# Side-chain changes in a minibinder against asparagine synthase

The target was asparagine synthase from Pseudoclavibacter, possibly a single domain of it.

Target sequence: MMFRWRRKSRTASTSQQTKPKKKTGLPPVIFPELSEAIDDGILLALRIVRLDVKNAIIKRTVGEKVPFAAADYRDAANASLDRVLKELRYSAERVAGVRDRARPGRSLSAHDYRHADIETLSFRERASQAVSERIEADREDEAYVDGLIERARADAWTEISAHIERELLDPWSKDSPRMQLPSSPEDDPERGERFDDLEKELRKLAREAKIQERRDAKQRERS

Starting binder: SKVLTLLEILSILRKIQETNGKIISVKAEEEGERIIIKAKTEKAIFTITEDYEGKTEISETKID

Folding the sequences together gives this model.
């Protein structure tokens, strides 16, 4: 239960200095079109889950010859979601730590702040948090997790089909047709590449948010 | 490390190529408790169905 006047309540401050909230006509810093702007980040994060579940499906259906049942993959999907959320939280915490070392009022040497664009770091922290919060909310719906499993199933059979085609293109092969899968998700080099893609997207979102904030501030100055 | 084999399926597909021409595409999927493989040549689609107990059926559907 949330009431409008609770959003306006202030922290009780007995001996602490409260920073004055002086408005200069500036709106709060927000991610531009937050729900739409982070959609690409969410999609990239979920591609990591689809990869992990796809590998599990291939291993069980082809390697162990067990028919598909979505229930068999819910633990793998949730473990992968947990890993993605852990990495997103770690990314946000690391960025917040760098930003805090650069804040005014601390005895920071000059070489500390040369690594920080405080505004971009703040937007990057918020990008990681926004993706994480959306995934945490969505995963509470059992149909959401089952949907990821079904998409991973389609990915699995696409890969099996492609593997069979590749083996047929080599008419000289007498070897056993082998799909090589990583022994664990941590050993999959594609998984690392997908985490790298996610990091690049979060950095891009942060830079775009900073550019938009600068444009909005200039417009307010001219009016 | 797990190595997965598709030896039986590839053996069937190679026999189809020997007698029916080159396979130009393959789609594998699971339907119910069966693996279904559709292998396309210029003139026909071969459907290979294998259940998880290893029972295999092959059928041919002419394209024209």
């Amino acid at each position: 239960m949330m009431f409008r006047w609770r959003r306006k309540s202030r922290t009780a401050s007995t001996s602490q200095q409260t920073k004055p909230k002086k408005k200069t006509g500036l709106p709060p810093v927000i991610f531009p079109e937050l729900s739409e702007a982070i959609d690409d980040g969410i999609l990239l994060a979920l591609r990591i889950v689809r990869l992990d579940v796809k590998n599990a499906i291939i291993k069980r259906t082809v390697g162990e010859k067990v028919p598909f049942a979505a229930a068999d993959y819910r633990d793998a999907a949730n473990a992968s979601l947990d890993r993605v959320l852990k990495e997103l939280r770690y990314s946000a915490e690391r960025v917040a730590g760098v930003r805090d070392r650069a804040r005014p009022g601390r005895s920071l040497s000059a070489h500390d702040y040369r690594h920080a664009d405080i505004e971009t770091l703040s937007f990057r922290e918020r990008a990681s948090q926004a993706v994480s919060e959306r995934i945490e909310a969505d995963r509470e719906d059992e149909a959401y997790v089952d949907g990821l499993i079904e998409r991973a199933r389609a990915d699995a059979w696409t890969e099996i089909s492609a593997h069979i085609e590749r083996e047929l293109l080599d008419p000289w092969s007498k070897d056993s047709p082998r799909m090589q899968l990583p022994s664990s998700p941590e050993d999959d080099p594609e998984r690392g590449e997908r985490f790298d893609d996610l990091e690049k997207e979060l950095r891009k979102l942060a830079r775009e948010a900073k550019i938009q904030e600068r444009r909005d501030a200039k417009q307010r100055e001219r009016s | 490390s797990k190595v997965l084999t598709l030896l039986e399926i590839l053996s069937i597909l190679r026999k189809i190529q020997e007698t029916n021409g080159k396979i130009i595409s393959v789609k594998a999927e699971e339907e119910g408790e069966r693996i279904i493989i559709k292998a396309k040549t210029e003139k026909a689609i071969f459907t290979i169905t294998e259940d998880y107990e290893g029972k295999t059926e092959i059928s041919e559907t002419k394209i024209d």

All structures and binding outcomes described here were computed, not measured.

## Candidate 1: L6M/L13F/I23A/Y52R

In the starting binder, the first baseline, L6 lay against target V62, I164, P177 and M179. Binder L13 and I23 met target L168, and Y52 covered target K65, V66 and P67.

Changing all four greatly loosened the predicted grip. No reliable pose emerged, so the loss could not be traced to any one change.

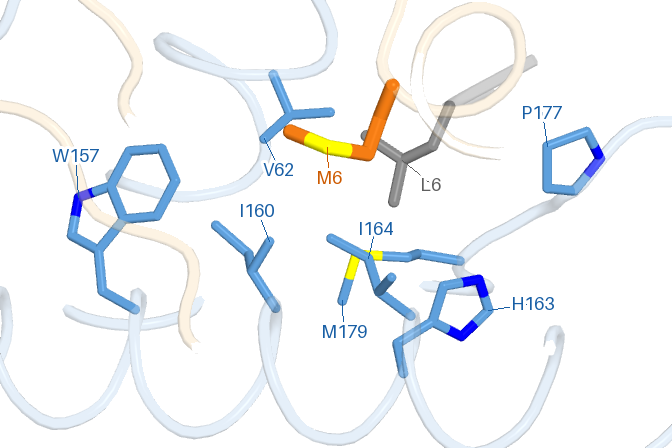
L6M overlaid on the baseline pose near target V62, I164 and M179, with the old side chain gray, the new one orange and target residues blue. The close-ups each come from a single predicted structure, whose polar contacts are dashed; some don't hold up in repeat predictions, and the text doesn't count them.

## Candidate 2: V3A/I9A/R14W/E29K

Binder V3 rested on target R178, and R14 hydrogen-bonded to the target's E167 backbone. Binder I9 and E29 only grazed target I164 and W157, respectively.

This variant was predicted to be a far worse binder than the baseline. It could not be placed with confidence, leaving no contacts to explain why.

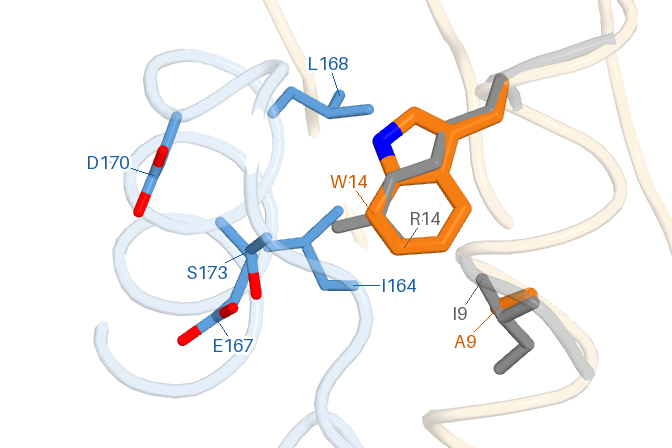
R14W and I9A overlaid on the baseline pose near target I164, E167 and L168.

## Candidate 3: Q17S/I35L

Q17, in the binder's helix, scarcely reached target L168, while I35, in its second strand, sat against target W157.

When both changes were introduced, predicted binding weakened sharply, and the pose was uncertain. Leucine branches differently from isoleucine and may have fitted the tryptophan less well, but Q17S could also have been responsible.

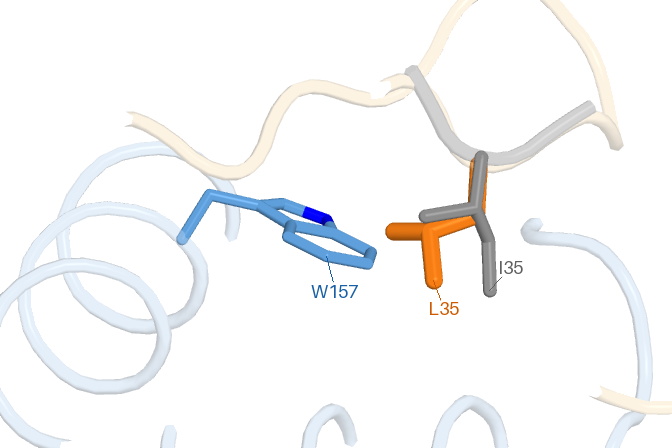
I35L overlaid on the baseline pose beside target W157.

## Candidate 4: L10V/G32D

The binder's helical L10 touched target E167, L168 and P177. Its loop residue G32 had no lasting target contact.

The two changes tightened the predicted grip, and this became the baseline. In a shifted pose, V10 met target I164, E167 and M179, while D32 stayed free. Binder E8 gained a salt bridge to target R191 and contact with F195. The smaller valine may have let the helix reseat, although it was not tested alone.

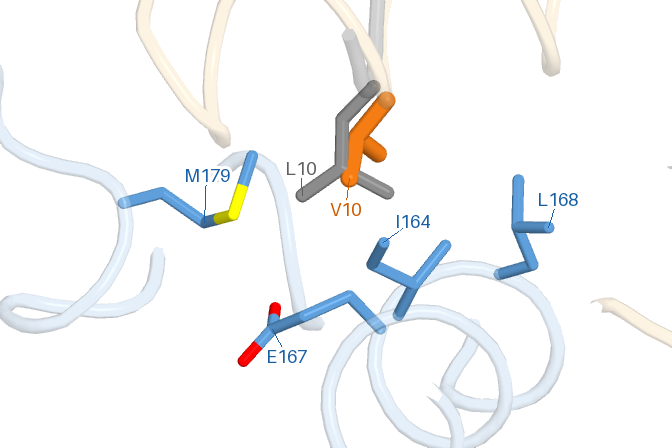
L10V near target I164, E167 and M179, with the old binder overlaid on the new pose.

## Candidate 5: R14L/S25N

Binder R14 donated a hydrogen bond to the target's E167 backbone, and S25 brushed target E165.

The variant was modelled as about as good a binder as the baseline and was not kept. L14 leaned on target L168, while N25 remained peripheral. A hydrophobic contact may have compensated for the lost hydrogen bond.

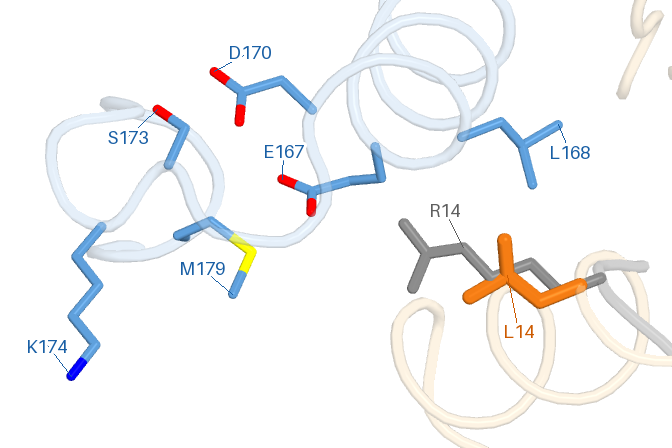
R14L near target E167, L168 and S173.

## Candidate 6: K15R/E30W

Binder K15 formed a salt bridge with target E199. Binder E30 formed another with target R153, hydrogen-bonded to the F68 backbone and touched F68 and W157.

With these changes, computed binding fell steeply. R15 kept its salt bridge and reached target L202. W30 lay against target T61, V62, W157 and I160 without the old polar bonds, and binder A28 and I35 lost W157. The bulky indole was the likelier cause, perhaps by crowding its neighbors away.

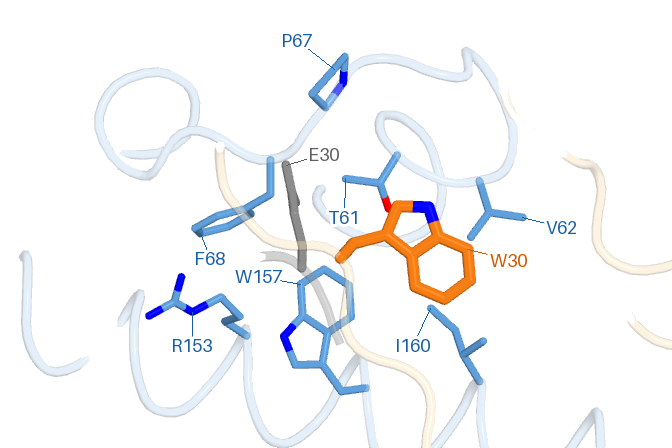
E30W among target T61, V62, F68, R153 and W157.

## Candidate 7: N20F/Y52F

The binder's helical N20 had no steady partner, while its loop residue Y52 lay on target K65, V66 and P67.

Placing phenylalanine at both positions tightened the modelled grip and set a new baseline. F20 reached target L205, A206 and A209, and F52 added target T61 to the tyrosine's contacts. Either could have helped by burying more nonpolar surface. Binder E30 also traded its salt bridge with target R153 for a backbone hydrogen bond.

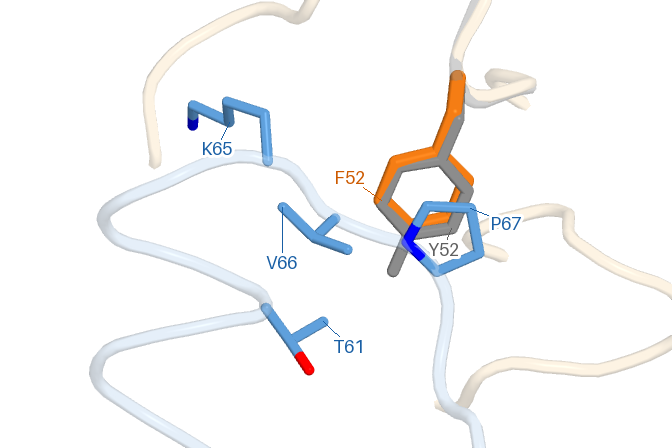
Y52F beside target T61, K65, V66 and P67.

## Candidate 8: L7N/E8K/L13E/I48N

Binder L7 touched target M179, E8 paired with target R191, L13 rested on target L168, and I48 skimmed target L198.

This candidate was a far worse predicted binder than the baseline. The pose moved, leaving N7 and N48 without steady contacts, K8 on target A209, and E13 against target I164 and L168. Making three hydrophobic side chains polar, including a charge beside nonpolar residues, probably contributed.

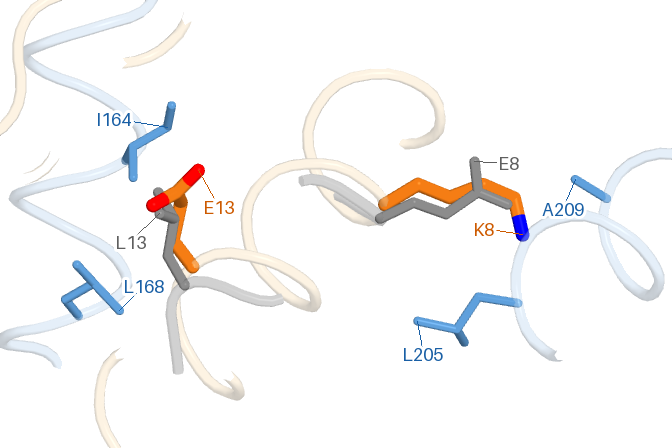
E8K and L13E near target I164, L168 and A209, with the old binder overlaid on the new pose.

## Candidate 9: E30D/E50Y

Binder E30 touched target P67, F68 and W157 and hydrogen-bonded with F68 and R153. Binder E50 had no consistent contact.

With both replaced, predicted binding stayed about the same, and the baseline stood. D30 made a salt bridge to target R153 and a hydrogen bond to W157, while Y50 found no partner. The shorter acid apparently offered an adequate alternative set of polar bonds.

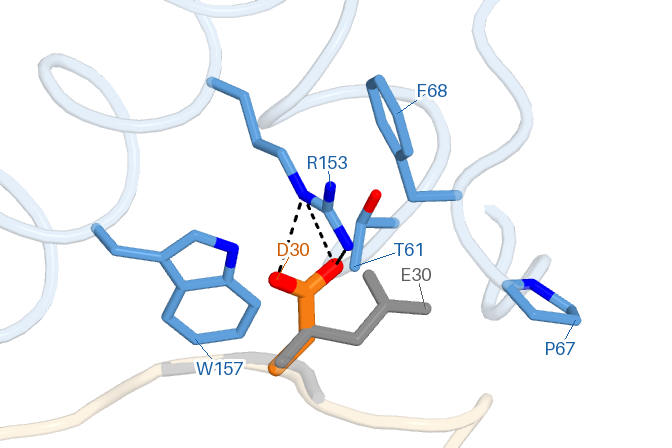
E30D near target F68, R153 and W157.

## Candidate 10: G54Y/T56L

In the binder's fourth strand, the G54 backbone hydrogen-bonded to target R194, and T56 lightly touched target R194 and L198.

Enlarging both loosened the computed grip severely. Y54 met target L198 and E201, and L56 met target L205, in a shifted pose that cost binder L4 and E30 their hydrogen bonds to target K65 and F68. The original pose may have had no room for the added bulk.

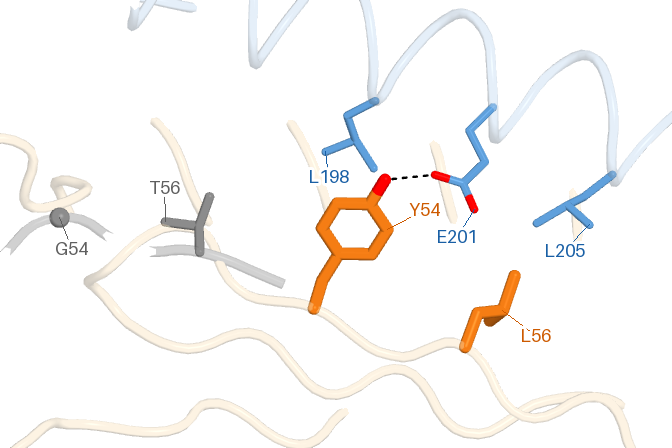
G54Y and T56L near target L198, E201 and L205, with the old binder overlaid on the new pose.

## Candidate 11: K2E/V10I

Binder K2 made a salt bridge with target E190, and V10 sat against target I164 and E167.

The variant was predicted to bind about as well as the baseline and was not adopted. E2 made a backbone hydrogen bond to target R194, possibly offsetting the lost salt bridge, and I10 kept the valine's partners.

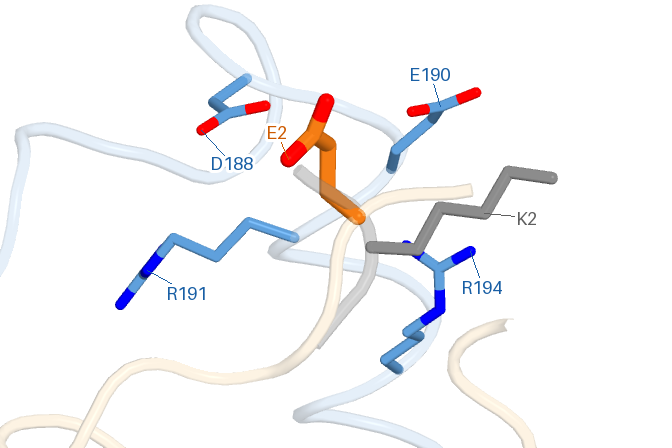
K2E near target E190, R191 and R194.

## Candidate 12: T5W/A28R/E29L/I48D

Binder A28 nestled against target W157, its backbone bonded to target S161. Binder T5, E29 and I48 made only glancing contacts.

Once all four were changed, expected binding weakened greatly, and no dependable pose was found. Arginine may have been too large for the alanine's site, but its effect was not isolated.

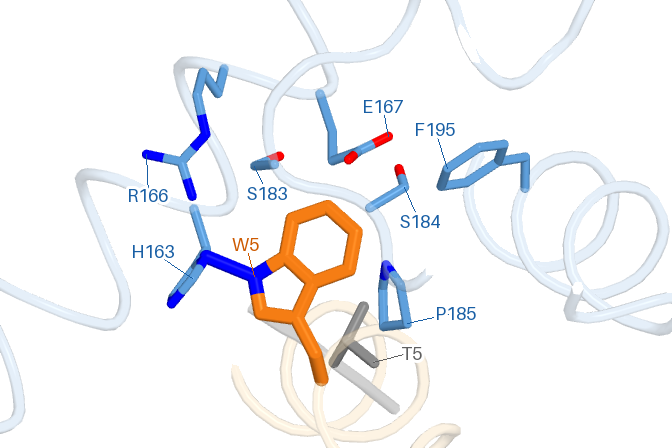
T5W near target H163, R166, E167 and F195.

## Candidate 13: K15V/F52L

Binder K15 paired with target E199 and touched L202, while F52 spanned target T61, K65, V66 and P67.

The two changes left the predicted grip much looser. V15 retained only target L202, and L52 only target P67. Losing the salt bridge, the broad aromatic contact or both probably explained the drop.

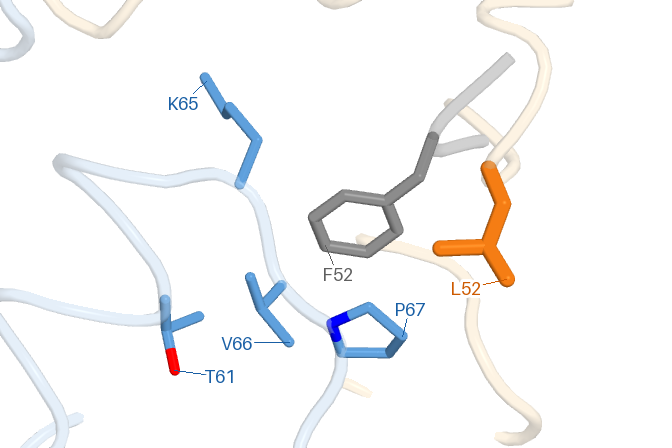
F52L beside target T61, K65, V66 and P67.

## Candidate 14: K2L/E57I

Binder K2 was salt-bridged to target E190, and E57 just reached target L198.

This variant was a worse predicted binder than the baseline. L2 touched target D188 and R191 and bonded through its backbone to R194, while I57 grazed target E201. Binder L4 and E30 each lost a hydrogen bond. The missing salt bridge seemed an insufficient explanation, since K2E/V10I had been tolerated. Leucine may have suited these charged surroundings poorly, or E57I may have contributed.

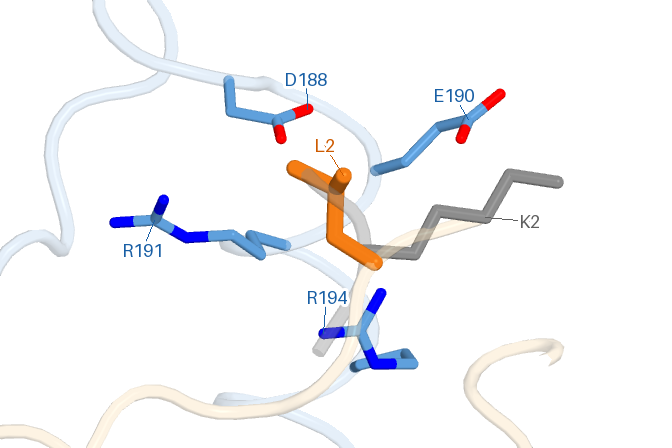
K2L among target D188, E190, R191 and R194.

## Candidate 15: E8R/L13F

Binder E8 paired with target R191 and touched F195, and L13 lay on target L168.

When both were changed, modelled binding stayed roughly level, and the baseline was retained. In a shifted pose, R8 met target L205 and A209, close to the like-charged K65, and F13 covered target I164 and L168. New contacts from binder I12 to target E201, L202 and L205 may have balanced the lost salt bridges.

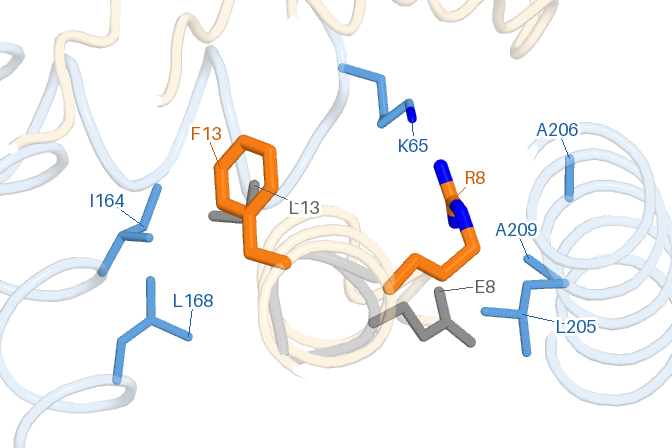
E8R and L13F near target K65, I164, L168 and L205, with the old binder overlaid on the new pose.

## Candidate 16: K2E/V3P/V10I/E60R

Binder K2 paired with target E190, V3 touched target K65, and V10 met target I164 and E167. Binder E60 had no stable contact.

Together the changes tightened the predicted grip, making this the baseline. The E2 backbone bonded to target R191 and R194, and P3 kept target K65 while adding a backbone bond to R191. I10 added target M179, and R60 lay along target L205 and A209. Because K2E/V10I alone had made little difference, the gain probably required V3P, E60R or both. Proline may have steadied the loop, and arginine's long chain may have extended the packing.

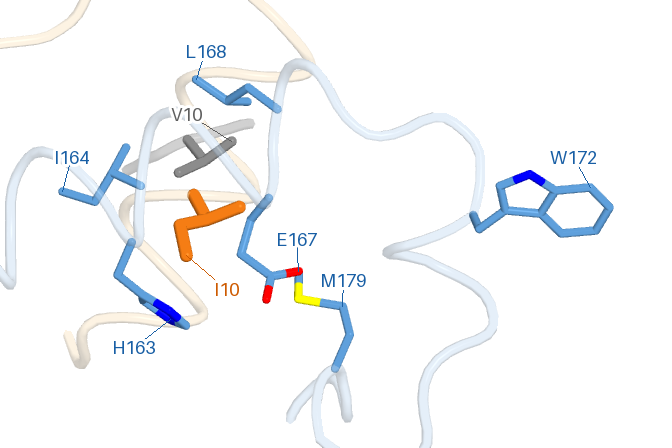
V10I near target I164, E167 and M179.

## The resulting design

Candidate 16 was the best overall, with far better predicted binding than the start. Relative to that sequence, it carried K2E/V3P/L10I/N20F/G32D/Y52F/E60R.

Final binder: SEPLTLLEIISILRKIQETFGKIISVKAEEEDERIIIKAKTEKAIFTITEDFEGKTEISRTKID

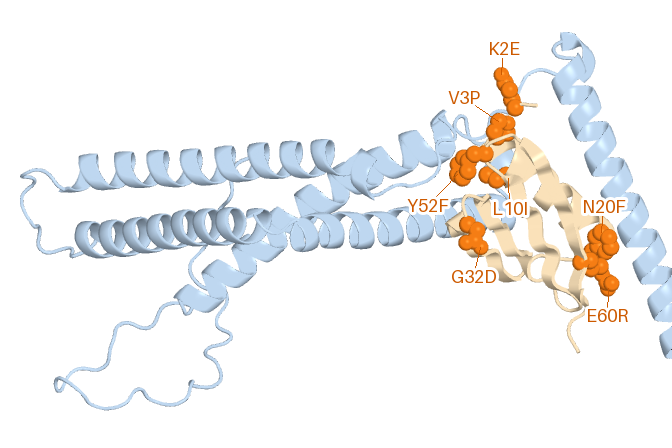
The final complex, with the target pale blue, the binder pale orange and side chains that differ from the start as orange spheres.

## What this target wanted

The predictions favored a binder helix with hydrophobic residues at 6, 7, 10 and 13 against target I164, L168 and M179, and at 12, 16 and 20 along the target helix from F195 to A206. Binder I58 and R60 extended that packing, and K15 supplied a salt bridge to target E199.

They also favored an aromatic ring at binder 52 over target K65 to P67 and, around target W157, a small binder A28, an acid at 30 and isoleucine at 35. Backbone hydrogen bonds from binder 2 to 4 and G54 engaged target K65, R191 and R194.

Since changes came in groups, the warnings were tentative. The predictions disfavored variants that added bulk at binder 28, 30, 54 or 56, made the helix's hydrophobic contacts polar, or gave up the ring at 52 together with the charge at 15.